Shaping a nanobody against a Pedobacter response regulator

A surface that mixes greasy and charged groups poses a chemical problem: a binder must cover the hydrocarbon without stranding the charges away from water. Our target, a response regulator from Pedobacter (possibly one domain of it), presents such a surface. The structures and effects described here are model predictions, plausible but untested by experiment.

The target sequence is: MRKEIFLIDDDEYSLFINREIIAEHTDLPIKCFNSGIRGLEYLQSEQSVEQVLLFLDLNMPQMNGWEVLEAISSLDTKTGIQVYILSSSVDIKDQLRAQDHNLVKEYILKPLESEVAKNILT

The starting nanobody is: QVQLVESGGGSVQAGGSLRLSCAASGVIFDINIMGWFRQAPGKQREFVAAINWSRGTTYYADSVKGRFTITRDNAKNTMYLQMDSLKPEDTAVYYCNAYARDARGIANSYWGQGTQVTVSS

The two are predicted to dock like this:
Amino acid sequence: MRKEIFLIDDDEYSLFINREIIAEHTDLPIKCFNSGIRGLEYLQSEQSVEQVLLFLDLNMPQMNGWEVLEAISSLDTKTGIQVYILSSSVDIKDQLRAQDHNLVKEYILKPLESEVAKNILT
Amino acid sequence: QVQLVESGGGSVQAGGSLRLSCAASGVIFDINIMGWFRQAPGKQREFVAAINWSRGTTYYADSVKGRFTITRDNAKNTMYLQMDSLKPEDTAVYYCNAYARDARGIANSYWGQGTQVTVSS
């Protein structure tokens, strides 16, 4: 089974931090995208990946995390995508919206802690 | 309380070198990532370089790659930025950042107060 980890966040320092924390707990390939558009383009073009664990920031310019999530729901792909929202937002409306979305496995408040990453990556 | 103190700033002619230091002190459980940022007058703060504290993995902004080198001394809780081939556009206040757990085990981002770097043509 080909399984990969994707991170989508417009903040390059956040991408580096979260990649390094995740890499402590897995040998799976990790791909980082600094925009939702770039991440979506890759998912549409890549046919060989069977499962993606996507860590997705909400607050991004041009295409926010909710718009990315909606686009993923409409993708014509056989890739199984599981989403972990990784956000600074403490707004209960965001948390409830995430809870109600079938692709979202967990809402994680930033900063990403090593034990949380470990529990996700088993 | 985690405290970060930058030092090593100053004035230099274009083409010159400077070495910045950032010492972390206070009640620290562990440091995960440290990094350098800079802010020129009237501009947004921008990322410069980062280092994974335990593994030593580094990452550089394109604008400084090949000219700047980030290192750390884990025993002294100190990060360094060797800045070579300096250009006038490197003129900024340089800030260090640490992503670290405090004595309670809670991960937070901590910032230094900054050190001025001035590169004259």

Numbering runs sequentially along each chain, without an antibody scheme. The site is mostly helical, with the target's Y13, F16, I17 and I21 lying beside its acidic E12, E20 and E24. Each mutant is built on and compared with the current lead, initially the starting nanobody. Mutations always refer to the binder.

We begin with Y99L in CDR3, where the tyrosine rests against the target's I17. Predicted affinity falls, and the model cannot place the binder reliably. Leucine is hydrophobic too, but may not replace a broad ring.

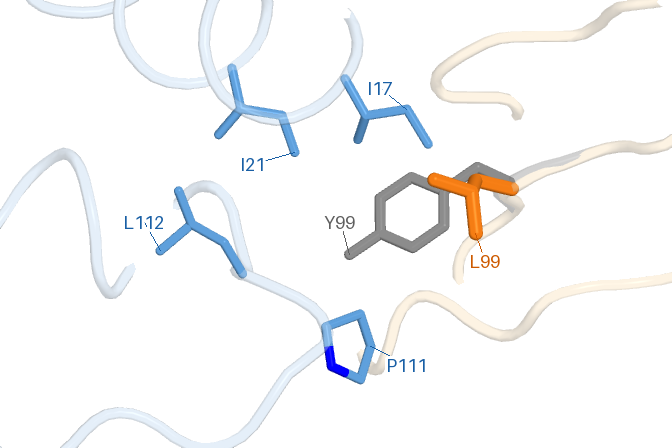
Y99L near the target's I17 and I21, with the old side chain gray, the new one orange and target residues blue. In every panel, a dashed line is a polar contact in that particular model; the text counts only contacts that most of the models share.

Y99G removes that same side chain from the target's I17 altogether. The modelled interaction gets weaker, with no dependable binding geometry. Glycine presumably leaves I17 uncovered.

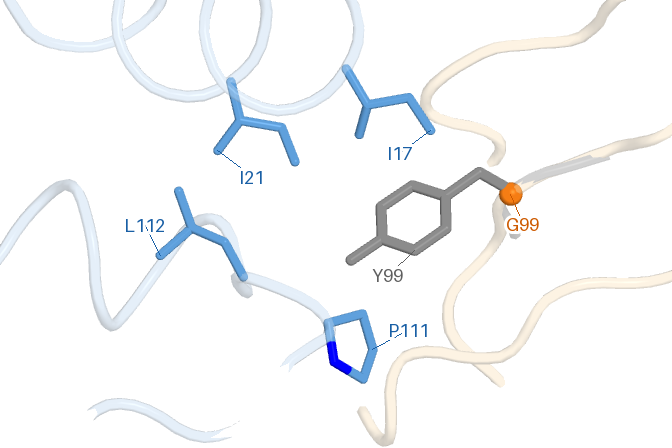
Y99G with the target's I17, I21, P111 and L112.

R101Q neutralizes a CDR3 arginine that only grazes the target's S114. The predicted effect is negative, and the placement becomes uncertain. So faint a contact explains little, though positive charge may suit this acidic site.

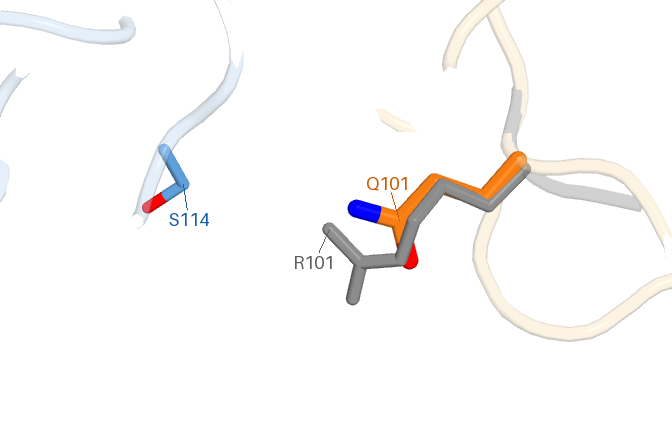
R101Q beside the target's S114.

G35L/N52D changes a CDR1 glycine that brushes the target's Y13 and a CDR2 asparagine that hydrogen-bonds to its E20. The modelled interface deteriorates sharply, and no clear arrangement emerges. Leucine could crowd Y13, aspartate could repel E20, or both.

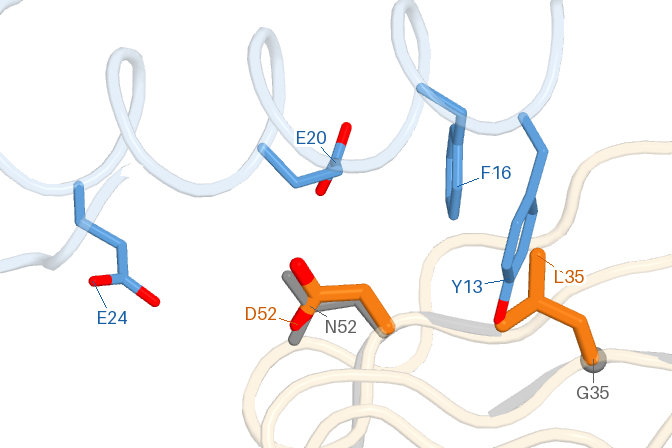
G35L/N52D with the target's Y13, F16, E20 and E24.

Y99D swaps the ring lying on the target's I17 for a carboxylate. It is predicted to diminish binding greatly, leaving the docking unresolved. A charge beside hydrocarbon probably loses water without compensation.

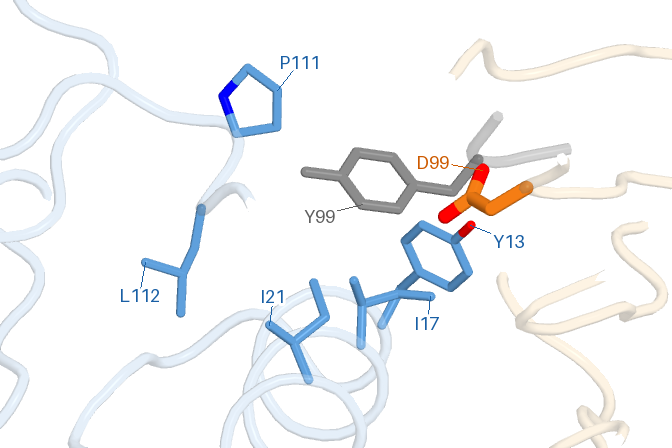
Y99D near the target's Y13, I17 and I21.

N32F/Y99Q alters a CDR1 asparagine with no lasting target contact, along with the tyrosine on the target's I17. Predicted affinity rises substantially, and this becomes the current lead. F32 lies against the target's E20 and I21, Q99 meets its Y13 and I17, and the binder's R101 gains a salt bridge to E24. The new ring plausibly covers more nonpolar surface, but neither mutation is tested alone.

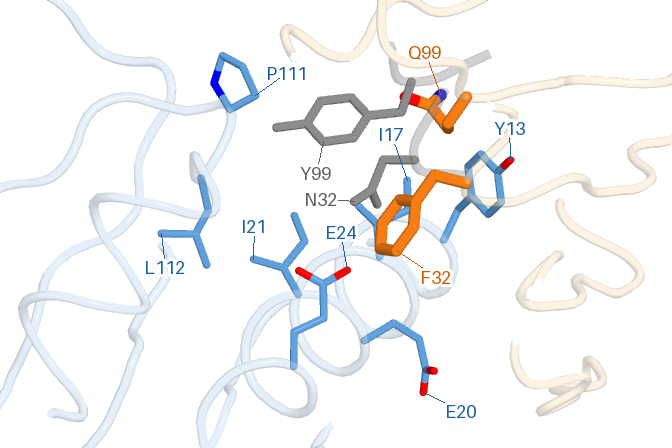
N32F/Y99Q with the target's Y13, I17, E20, I21 and E24.

G35R puts a long, charged side chain where glycine skims the target's Y13. The modelled interaction gets much weaker, and the binder finds no settled position. As with leucine, lack of room is a likely cause.

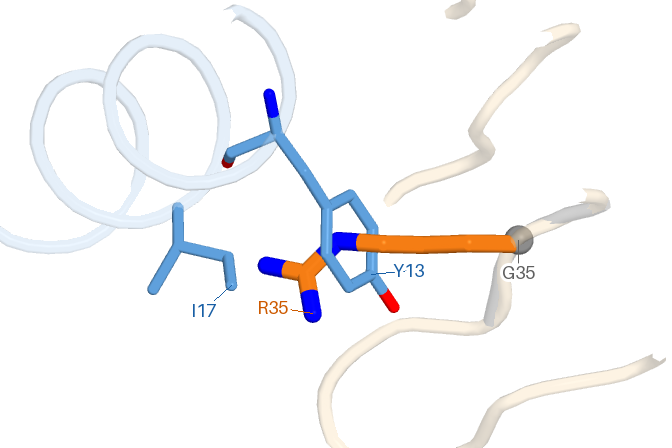
G35R near the target's Y13 and I17.

I33W enlarges a CDR1 residue that touches the target's Y13, F16, I17 and E20. The predicted effect is strongly negative, with no trustworthy complex. Isoleucine seems to fit these neighbours too closely for an indole to substitute.

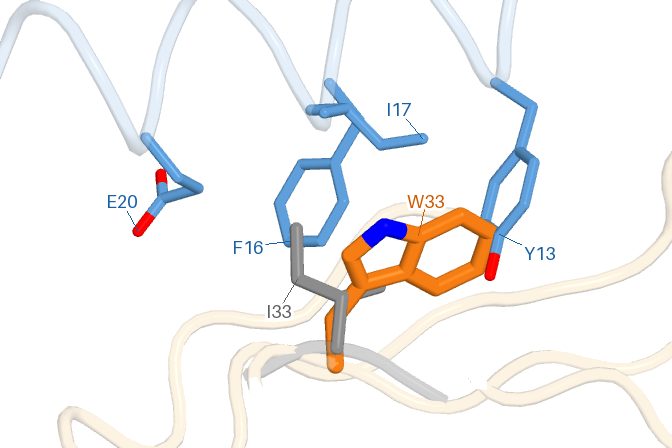
I33W among the target's Y13, F16, I17 and E20.

F29S/A103S/A107G changes one CDR1 and two CDR3 residues, none in steady contact with the target. The modelled interface improves, and all three mutations enter the current lead. The new residues make no steady contacts either, while the binder's T57 trades packing on the target's F16 and E20 for a hydrogen bond to E20. The loops may settle differently, but the contacts do not reveal which mutation matters.

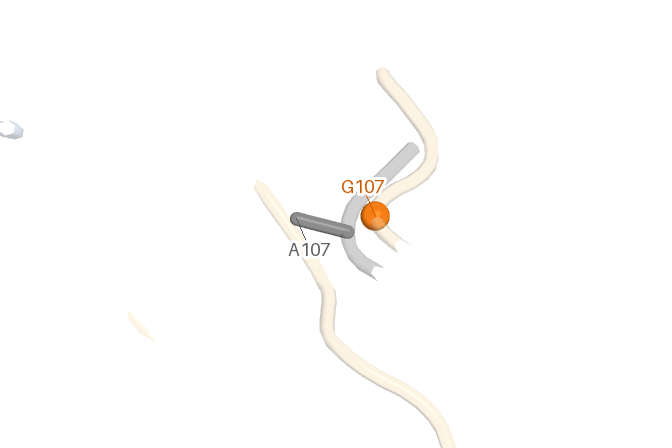
A107G, with no target residue close enough to draw.

F32M/Q99F replaces the ring on the target's E20 and I21 and the glutamine by its Y13 and I17. Predicted affinity falls. M32 keeps the same partners, while F99 touches only I17. Flexible methionine may cover the patch less well, or the change at 99 may be responsible.

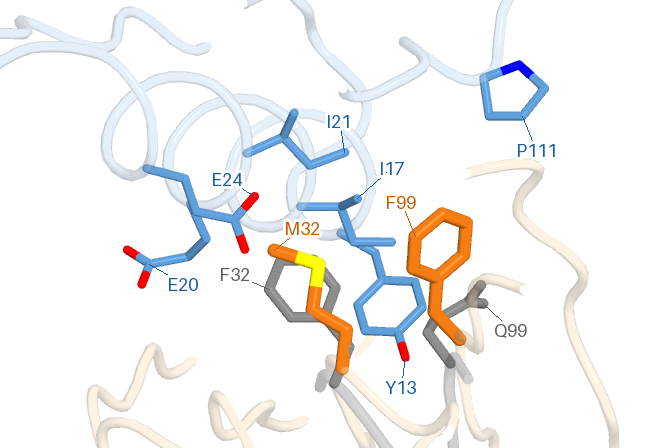
F32M/Q99F with the target's Y13, I17, E20 and I21.

R55N/Y59R changes two CDR2 residues: an arginine salt-bridged to the target's E20 and a tyrosine against its E12 and F16. The modelled interaction gets weaker. The binder docks differently, with N55 lacking a steady partner and R59 pairing with the target's D11 and touching Y13. The new salt bridge apparently cannot repay what is lost.

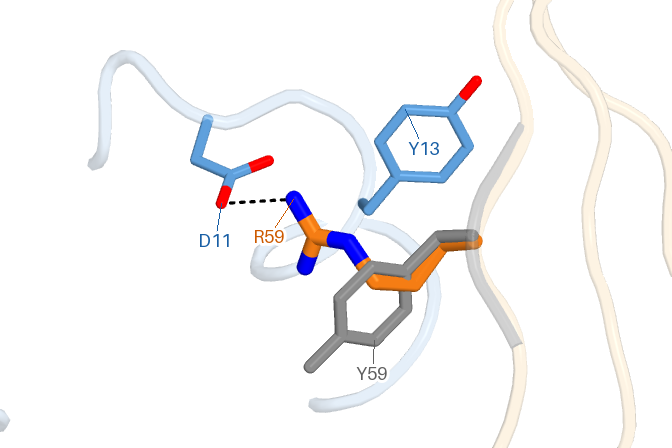
Y59R with the target's D11 and Y13, the old binder overlaid on the new pose.

I106L moves the branch point of a CDR3 side chain that has no regular target contact. This is predicted to boost binding, and it joins the current lead. L106 nestles against the target's I17, I21 and P111, and its backbone hydrogen-bonds to E113. The two residues are isomers, so shape probably lets leucine reach this hydrophobic patch.

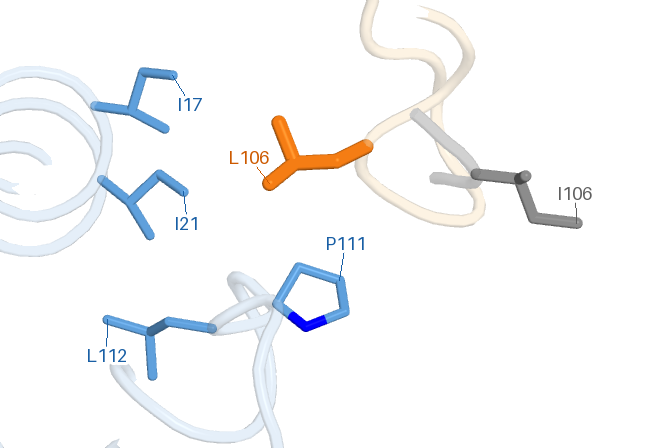
I106L with the target's I17, I21, P111 and L112, the old binder overlaid on the new pose.

I33T/G35D changes the isoleucine amid the target's Y13, F16, I17 and E20, plus the glycine near Y13. The modelled interface deteriorates badly, and the binder's position is undefined. Both mutations bring polar groups toward a greasy surface, and either could be costly.

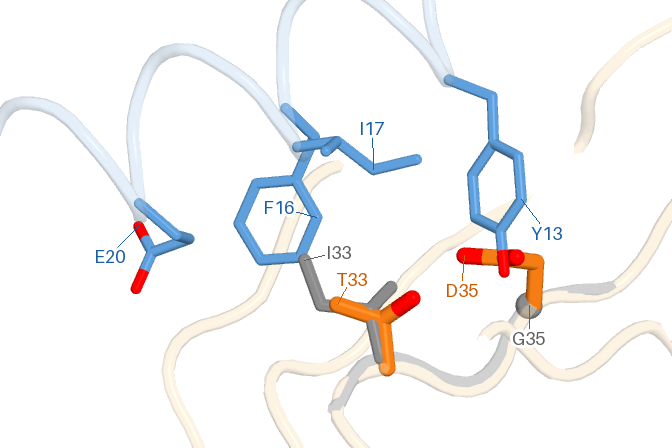
I33T/G35D with the target's Y13, F16, I17 and E20.

T57S removes a methyl group from the CDR2 threonine that hydrogen-bonds to the target's E20. Predicted affinity is essentially unchanged, so the current lead keeps threonine. Serine makes the same bond, suggesting that the hydroxyl is what counts.

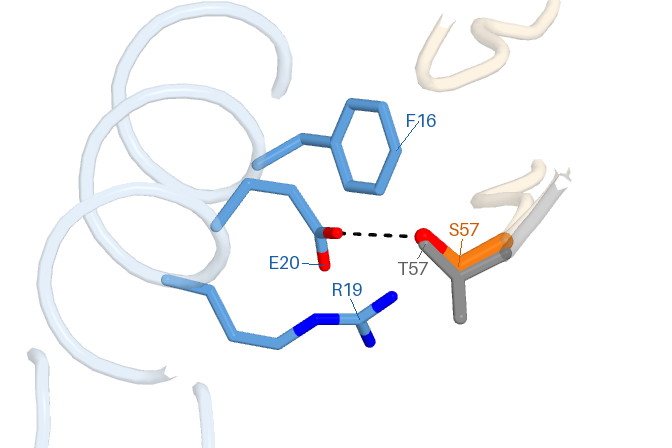
T57S near the target's F16, R19 and E20.

F32R/R55E/Q99M alters the ring on the target's E20 and I21, the arginine paired with E20, and the glutamine on I17. The predicted effect is heavily negative, and no reliable docking remains. Repulsion between the binder's E55 and the target's E20 is one suspect, and the lost ring is another.

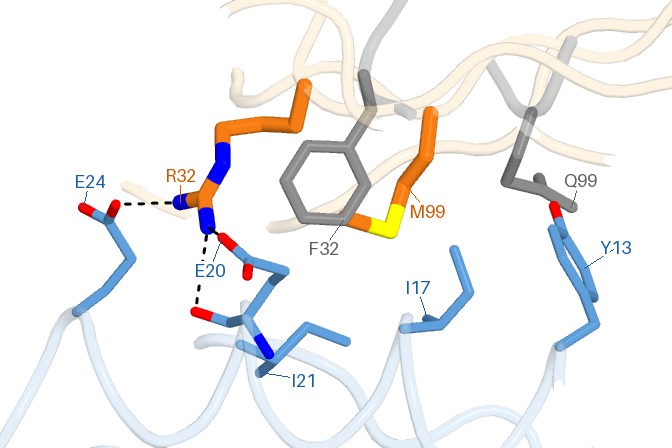
F32R and Q99M with the target's Y13, I17, E20, I21 and E24.

R55Y/T57Q/A98W replaces two partners of the target's E20 and a CDR3 alanine without a steady contact. Predicted affinity falls steeply, and the model cannot settle on a complex. The salt bridge is necessarily forfeited, though added bulk at 57 or 98 may also matter.

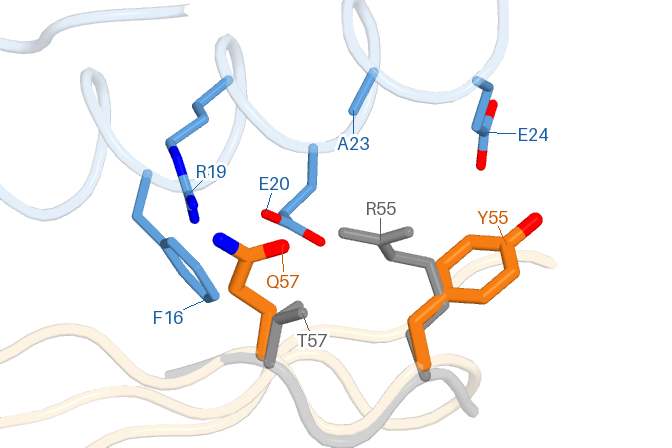
R55Y and T57Q with the target's F16, R19, E20, A23 and E24.

N52Q adds one methylene to the amide that touches and hydrogen-bonds to the target's E20. The modelled interaction gets far weaker. The binder shifts to another orientation, where Q52 merely grazes the target's D11, E12 and Y13. The original bond seems to need an amide at just the right reach.

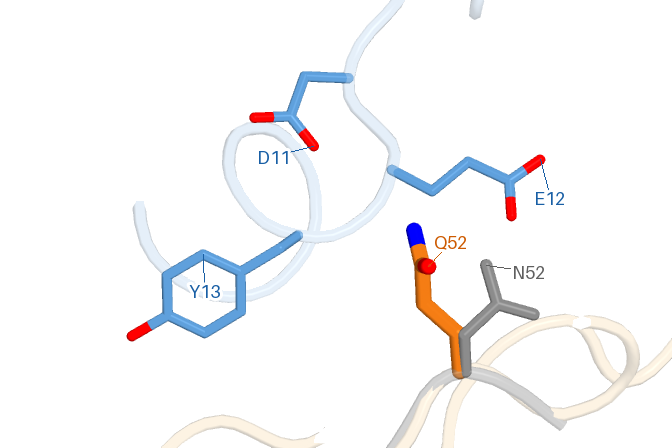
N52Q with the target's D11, E12 and Y13, the old binder overlaid on the new pose.

I33L/R104N reshapes the residue on the target's Y13, F16, I17 and E20 and neutralizes a CDR3 arginine that brushes its E113. The pair is predicted to diminish binding severely, leaving the placement in doubt. Leucine may fit poorly here, but the lost charge could contribute.

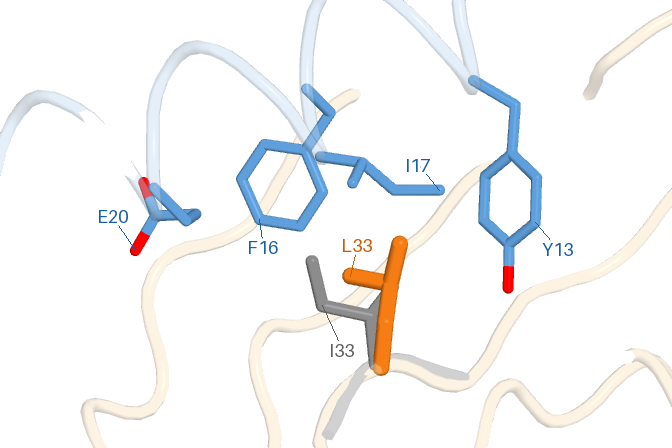
I33L among the target's Y13, F16, I17 and E20.

The best design overall carries F29S/N32F/Y99Q/A103S/I106L/A107G. Its predicted affinity is far above that of the start, and its interface is modelled with confidence.

Its sequence is: QVQLVESGGGSVQAGGSLRLSCAASGVISDIFIMGWFRQAPGKQREFVAAINWSRGTTYYADSVKGRFTITRDNAKNTMYLQMDSLKPEDTAVYYCNAQARDSRGLGNSYWGQGTQVTVSS

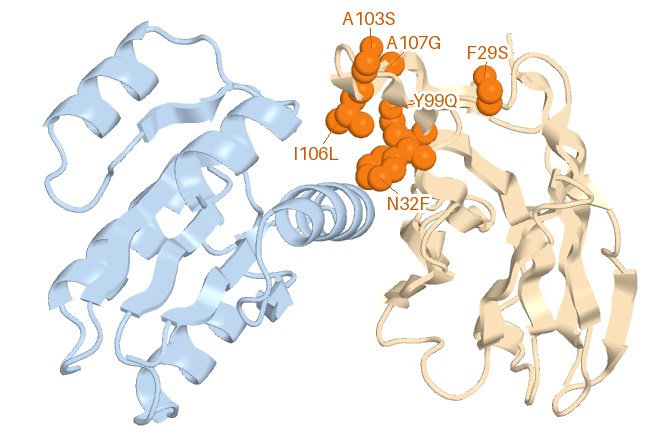
The final complex, with the target pale blue, the binder pale orange and side chains that differ from the start as orange spheres.

The predictions favor closely fitted cover for this target's hydrophobic face. The binder's I33 sits centrally on the target's Y13, F16 and I17, while F32 and L106 extend the cover to I21, and L106 reaches P111. The binder's F37, F47, A50 and Y59 enclose Y13 and F16, with N97 hydrogen-bonding to Y13. Glutamine serves at binder position 99, at least alongside F32.

For the target's E20, the predictions favor a short amide at binder position 52, arginine at 55 and a small hydroxyl side chain at 57. Further salt bridges join the binder's R101 to the target's E24 and the binder's D62 to the target's R38. They disfavor adding a side chain at 35, replacing I33, lengthening N52, removing the charge at 55 or 101, and putting acids beside E20 or the hydrophobic face, although several of these lessons rest on combined mutations.